# Tuning a minibinder against a Bradyrhizobium response regulatory protein

The starting design is an 85-residue helical minibinder that has no reliably predicted position on its target, a response regulatory domain-containing protein from Bradyrhizobium.

Target sequence: MADGLSVFLVEDEALIRMMIADMVEELGHHVVAEADNVRDASAFAMTAQYDLAILDINLMGVYVDPVADLIERRGKPFLFATGYGPELLPSLLRRRPILRKPIAMDQLKAMIDSMFPERSAKVPS

Starting binder: MSRRERYRYNKRIYSYYGKFIIKFYKKWVKGQTTLFDQFNDDELLKWLKQLRYLALKAKRYYPHRLVDEFIEKVDKKYEEVKARQ

This is the structural model for those sequences.
């Protein structure tokens, strides 16, 4: 378990947030911060110790772009989770990593592996 | 994190999840949820499997009759959606 990622999770629907958090833990990573609103998410984005952020695109009717900007300024990778179909999102999320909800375990694993290829390539000691 | 620290974390978190599952279940029984309306049938089948798995983990740390009823309702919904393909 020494190589698990620390994950910051932003999602306003409690049941969806719990399911994503569970998947993160099942993959050998750890949720270290959770937020259900933009204010708390902005605070954690700036201050929490995490390797990866998973962000809902629309948080209680407010887009999370300011949160994503804070994460980018820290040089930390993130991906978006969304319930919107592809036809609703293309101009908003150009070339950013996106998973459509409901997020399947295998999709989450594949996305994380692609974002952290050095970890997946390591030879176990 | 030690084994004891991991267990205490899991007990706290999954007990909390069990309580939320019951809150959601009560809404669902009353027809007061729109959560499932955002999914097509293939997505909904995947979601229901994952939801069942989460509920079973929550049940481990928060055994409760309403968690059992939730799991049964999830299973019934799964079969309903599967049958309409």
């Amino acid at each position: 378990m020494a190589d698990g990622l620390s994950v910051f999770l932003v999602e306003d629907e409690a049941l969806i947030r719990m399911m994503i958090a569970d998947m993160v833990e099942e993959l050998g990573h750890h949720v270290v911060a959770e937020a259900d609103n933009v204010r708390d998410a902005s605070a954690f984005a700036m201050t929490a110790q995490y390797d990866l952020a998973i962000l809902d695109i629309n948080l209680m009717g407010v887009y999370v772009d300011p949160v994503a900007d804070l994460i980018e300024r820290r040089g930390k990778p993130f991906l978006f989770a969304t319930g919107y179909g592809p036809e609703l999102l293309p101009s908003l999320l150009r070339r950013r990593p996106i998973l459509r909800k409901p997020i399947a375990m295998d999709q989450l694993k594949a996305m994380i592996d692609s974002m952290f290829p050095e970890r997946s390539a390591k030879v176990p000691s | 994190m030690s084994r004891r620290e991991r267990y205490r974390y899991n007990k706290r978190i999954y007990s909390y999840y069990g309580k939320f599952i019951i809150k959601f279940y009560k809404k669902w029984v009353k027809g007061q949820t729109t959560l499932f309306d955002q999914f097509n049938d293939d997505e909904l089948l995947k979601w229901l499997k994952q939801l069942r798995y989460l509920a079973l983990k929550a049940k481990r740390y928060y055994p409760h009759r309403l968690v059992d009823e939730f799991i049964e309702k999830v299973d019934k919904k799964y079969e309903e959606v599967k049958a309409r393909q």

All structures and binding changes here come from computational prediction, not measurement.

## 1. K46V

K46 sits in the binder's second helix, with no dependable contacts to assign. Predicted affinity following K46V turns out higher, and this variant becomes the current lead. The binder now takes up a defined position, with V46 against target P102. A small nonpolar side chain probably suits the proline ring better than a long, charged one.

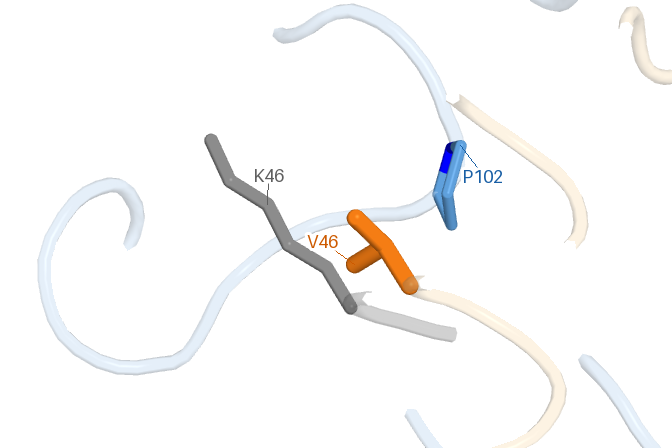
K46V beside target P102, with the old side chain in gray, the new one in orange and target residues in blue. In every panel, a dashed line is a polar contact in that particular model; some don't hold up in repeat predictions, and the text doesn't count them.

## 2. Y17F

Y17, in the binder's first helix, rests against target M18. The Y17F variant, modelled with the target, is seemingly a much weaker binder and is dropped. It has no clear placement. Only a hydroxyl is removed, and the contacts do not explain so large an effect.

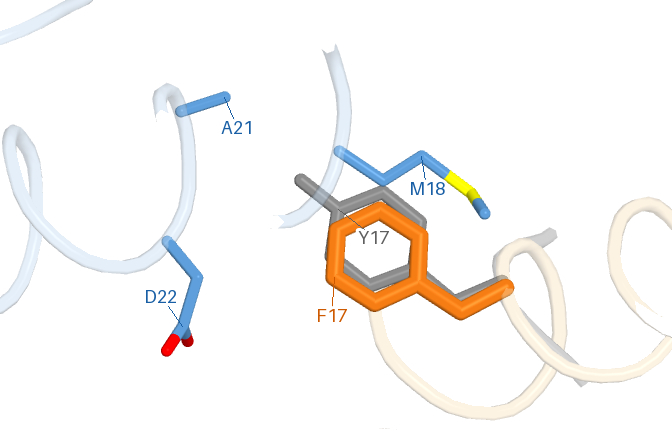
Y17F near target M18, A21 and D22.

## 3. K57R

Binder K57, in helix 2, forms salt bridges with target D22 and E26. When binding is computed for K57R, the change hurts badly, so lysine stays. The binder no longer docks convincingly. Since the charge is preserved, arginine's broader tip may fit these acids poorly.

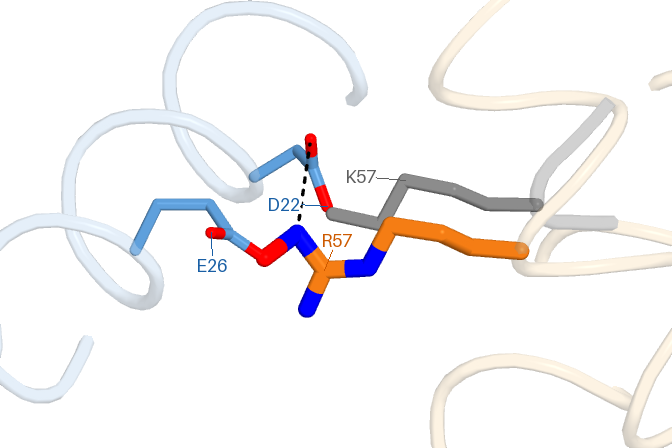
K57R alongside target D22 and E26.

## 4. Q38F

Q38, in a binder loop, only brushes target E13, I16, Y84 and K101. Grafting Q38F onto the current lead greatly loosens its predicted grip, and the change is discarded. No dependable complex emerges, perhaps because a bulky ring is awkward in this partly charged spot.

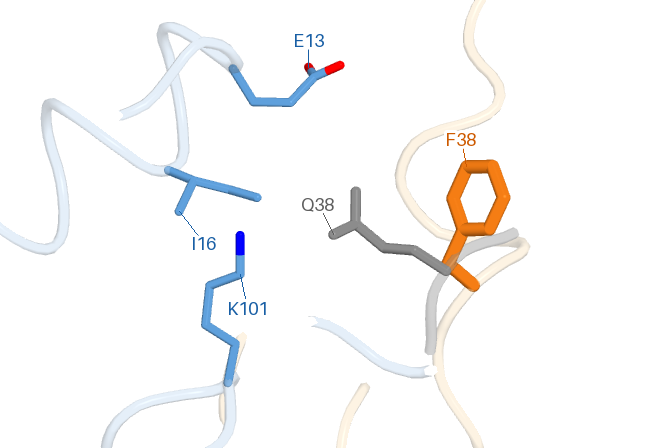
Q38F with target E13, I16 and K101.

## 5. Y17M/K57H

Binder Y17 meets target M18, while binder K57 pairs with target D22 and E26. Predicted affinity following Y17M/K57H turns out far lower, and neither change is kept. The binder's position becomes uncertain. Short, mostly neutral histidine is unlikely to maintain the salt bridges, though losing the tyrosine ring could also matter.

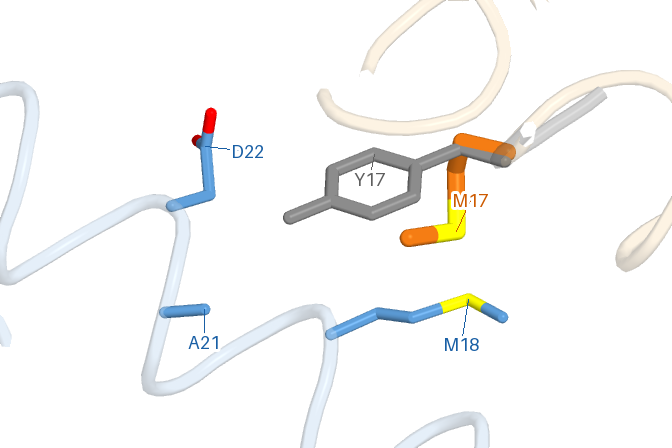
Y17M near target M18, A21 and D22, with the variant overlaid on the earlier design's pose.

## 6. F39Q

Binder loop residue F39 lies against target K101 and P102. Modelled in complex, the F39Q variant appears to bind far more weakly, so the lead stands. It finds no settled orientation, suggesting that a polar amide cannot replace the ring's broad packing surface.

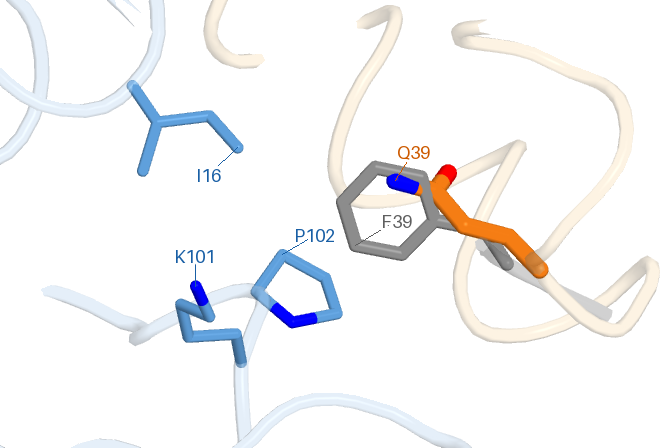
F39Q superimposed on the earlier pose, with target I16, K101 and P102.

## 7. E43L

In binder helix 2, E43 makes a salt bridge to target R100 and touches target P102. Evaluating E43L shows heavy damage to predicted binding, and it is set aside. Docking becomes unreliable. Leucine removes the charge and also puts a greasy group near the arginine, and either could be responsible.

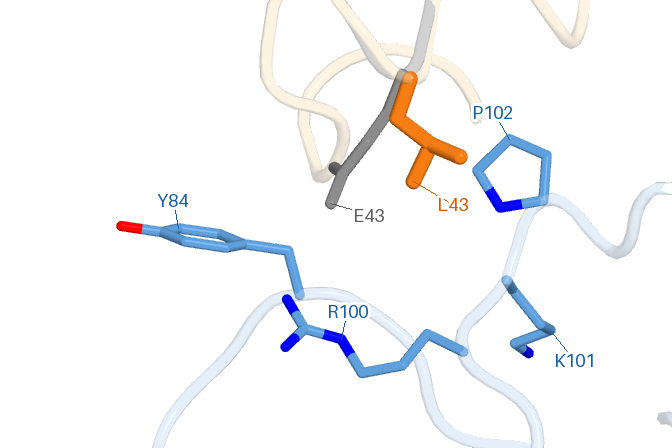
E43L placed on the earlier pose, among target Y84, R100, K101 and P102.

## 8. Q50E/L54I

On the same helix, Q50 hydrogen-bonds to the backbone of target I103, and binder L54 contacts target M18, M19 and D22. Adding Q50E/L54I sharply weakens the lead's modelled hold, so both are dropped. The complex is left ill-defined. Glutamate lacks glutamine's hydrogen-bond donor and isoleucine branches differently from leucine, but their effects cannot be separated.

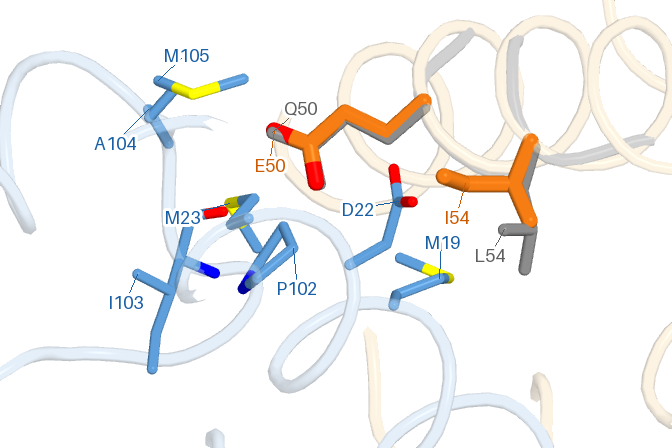
Q50E/L54I overlaid on the earlier pose, with target M19, D22, M23 and P102 through M105.

## 9. I21R/F39I

Binder I21, in helix 1, grazes target L15, and binder F39 leans on target K101 and P102. Computed affinity after I21R/F39I comes out much lower, leaving the lead as it is. No clear binding mode remains. The cause could be a charge beside the target's leucine, the missing aromatic ring, or both.

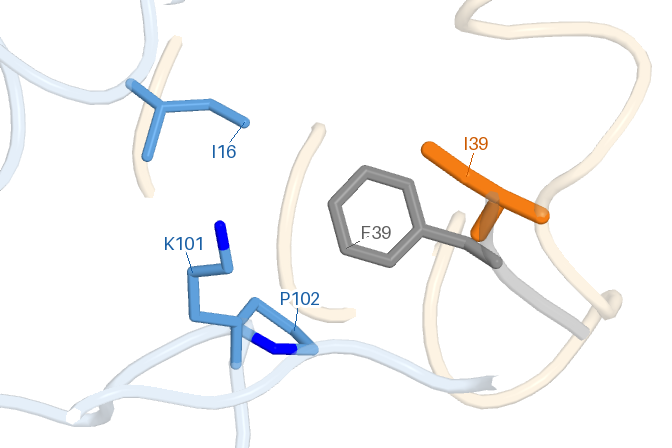
F39I near target I16, K101 and P102, with the variant laid onto the earlier pose.

## 10. V46E

Binder V46 sits against target P102. The modelled V46E variant looks like a far weaker binder, and valine stays. As with lysine here, the binder cannot be placed reliably. Both charges fare poorly, which suggests that the proline needs a nonpolar partner at this position.

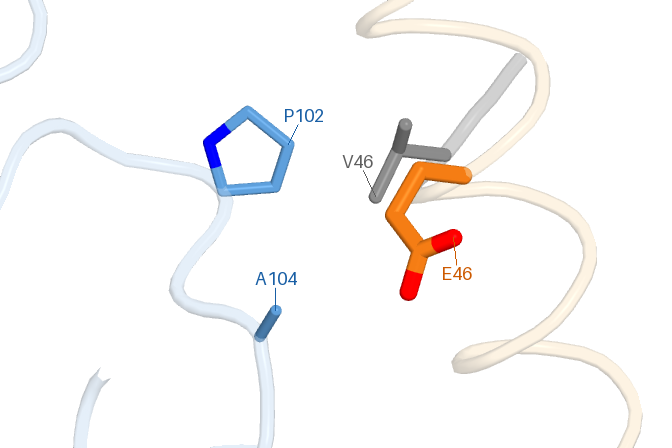
V46E beside target P102 and A104.

## 11. F20E

F20, in binder helix 1, covers target A14 and M18. When binding is computed for F20E, the change helps, giving a new lead.

E20 still touches target M18. Elsewhere, binder Y17 reaches target D22, binder Q38 hydrogen-bonds to target K101 and binder N40 meets target Y84, while binder Y53 eases away from target E26. The gain may come from this wider resettling more than from the glutamate's own contact.

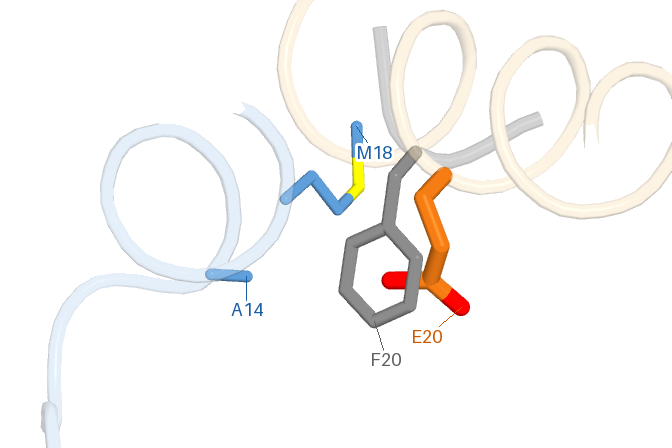
F20E next to target A14 and M18.

## 12. Y17L/L35A

Binder Y17 now contacts target M18 and D22, and binder loop residue L35 rests on target E13 and I16. Grafting Y17L/L35A onto the current lead greatly loosens its predicted grip, so neither is retained.

L17 keeps only target M18, A35 has no lasting contact, and binder N40 leaves target Y84. Lost packing is the likely cost, though neither change can be blamed alone.

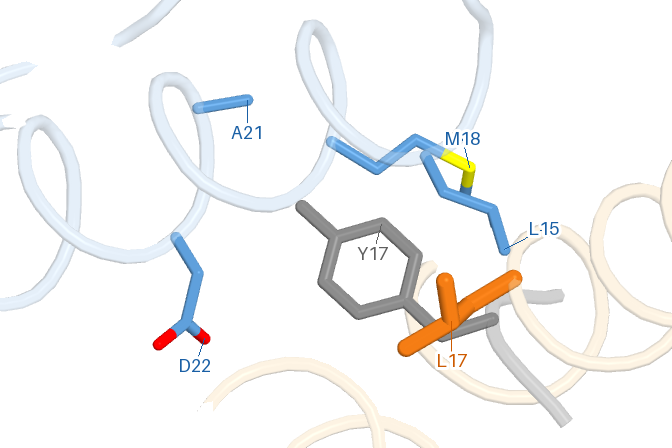
Y17L with target L15, M18, A21 and D22.

## 13. E43Q

In this lead, binder E43 touches target P102 without the earlier salt bridge. Predicted affinity following E43Q turns out about the same, and the lead keeps glutamate.

Q43 still meets the proline, while binder Q50 gains target M23 and binder N40 loses target Y84. Set beside E43L, this hints that polarity matters more than charge, although the two were tried on different leads.

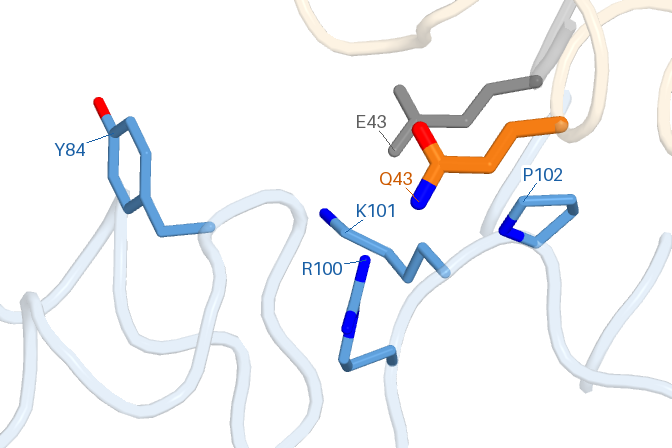
E43Q among target Y84, R100, K101 and P102.

## 14. W47L/Y53K

In binder helix 2, W47 spreads over target L15, I16, M19 and P102, while binder Y53 only skims target E26. Modelled with the target, the W47L/Y53K variant is seemingly a stronger binder and becomes the current lead.

L47 retains target M19 and P102, and K53 forms a salt bridge with target E26. The new charge pair is a plausible reason, but the smaller leucine may also fit better.

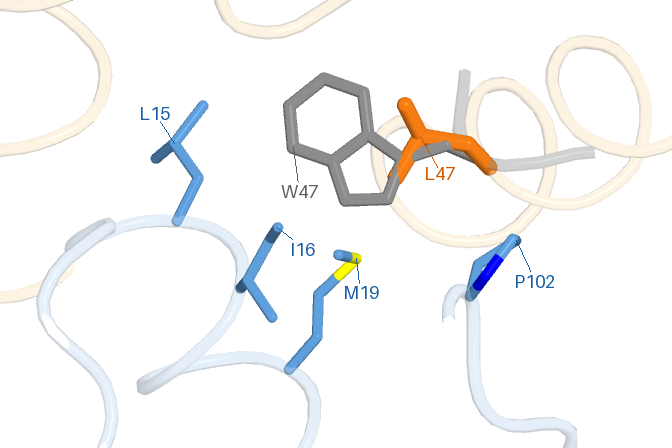
W47L facing target L15, I16, M19 and P102.

## 15. Y9H/Y17F

In binder helix 1, Y9 lightly touches target E25, and Y17 lies against target M18. On evaluation, Y9H/Y17F neither helps nor hurts predicted binding appreciably, and is not adopted.

H9 makes no consistent contact, while F17 meets target M18 and D22. Y17F was very costly earlier, so its effect seems to depend on the rest of the binder.

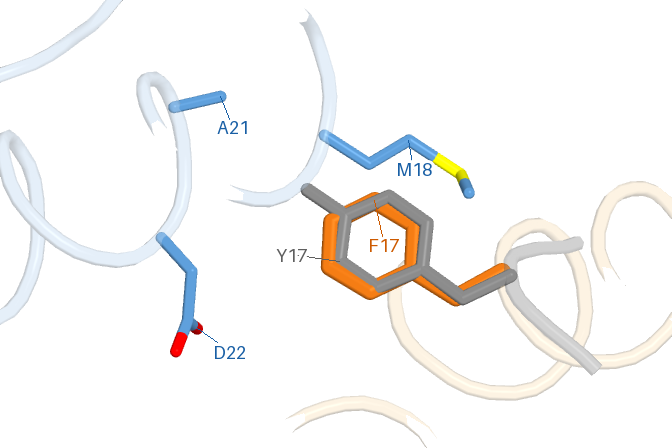
Y17F beside target M18, A21 and D22.

## 16. L54H

Binder L54 nestles against target M18 and D22. Putting L54H into the current lead loosens its predicted grip, so leucine stays. H54 hydrogen-bonds to target D22 and trades target M18 for M19. The new bond apparently does not repay the loss of leucine's nonpolar packing.

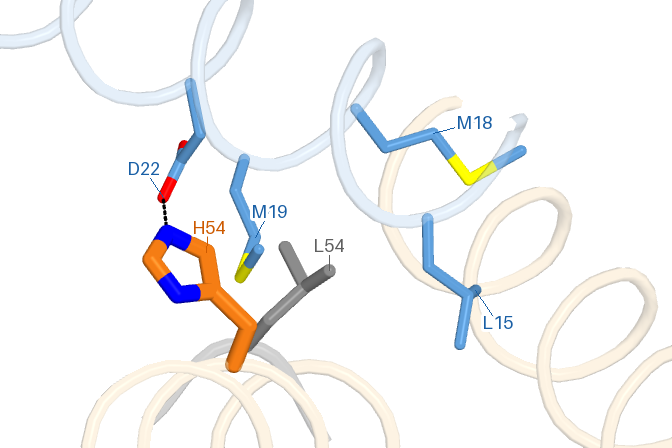
L54H with target L15, M18, M19 and D22.

## 17. F39W/E43S

Binder F39 contacts target I16, K101 and P102, while binder E43 touches target P102 and again pairs with target R100. Predicted affinity following F39W/E43S is essentially unchanged, and the lead stands.

W39 keeps target K101 and P102 but loses I16, and S43 keeps only the proline. The salt bridge seems dispensable, unless the larger ring compensates for it.

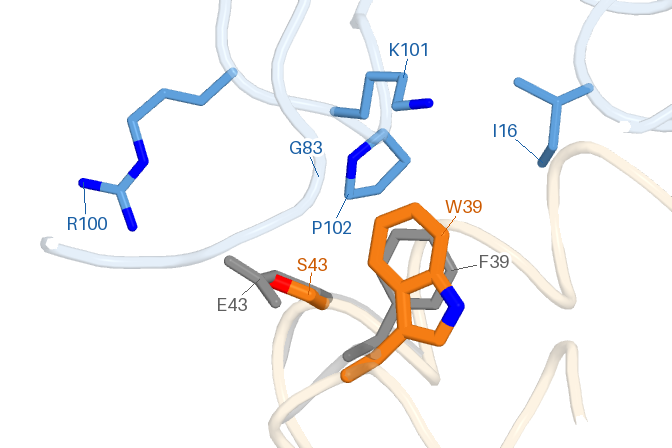
F39W/E43S near target I16, G83, R100, K101 and P102.

## What this target wants

The best design overall carries F20E/K46V/W47L/Y53K. Its interface is confidently modelled, and it is predicted to bind far better than the start.

Final binder: MSRRERYRYNKRIYSYYGKEIIKFYKKWVKGQTTLFDQFNDDELLVLLKQLRKLALKAKRYYPHRLVDEFIEKVDKKYEEVKARQ

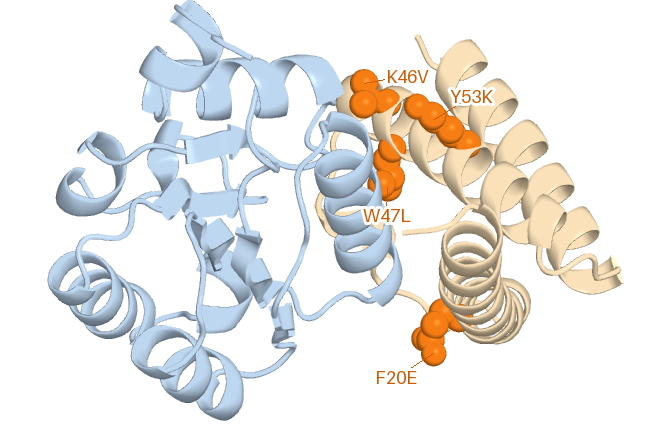
The final complex, with the target in pale blue, the binder in pale orange and side chains that differ from the start as orange spheres.

The predictions favor nonpolar cover for two target surfaces. Binder F39, V46 and L47 gather around target P102. The target's helical patch of L15, I16, M18 and M19 is met by binder Y17, F24, L35, L47, L51, L54 and F70. On the binder, aromatic rings look preferable at 17 and 39, valine at 46 and leucine at 54, whereas position 20 does better with glutamate than phenylalanine.

Around that packing, the models favor binder lysines at 53 and 57 facing the target's acidic D22/E26 patch. Binder Y14 adds a hydrogen bond to target D22, and binder Q50 one to the backbone of target I103. Binder position 43 appears to need a polar side chain, though not necessarily a charged one.

In the binder, the predictions argue against a charge at 46, glutamine at 39, phenylalanine at 38, leucine at 43, histidine at 54 and even the conservative arginine at 57.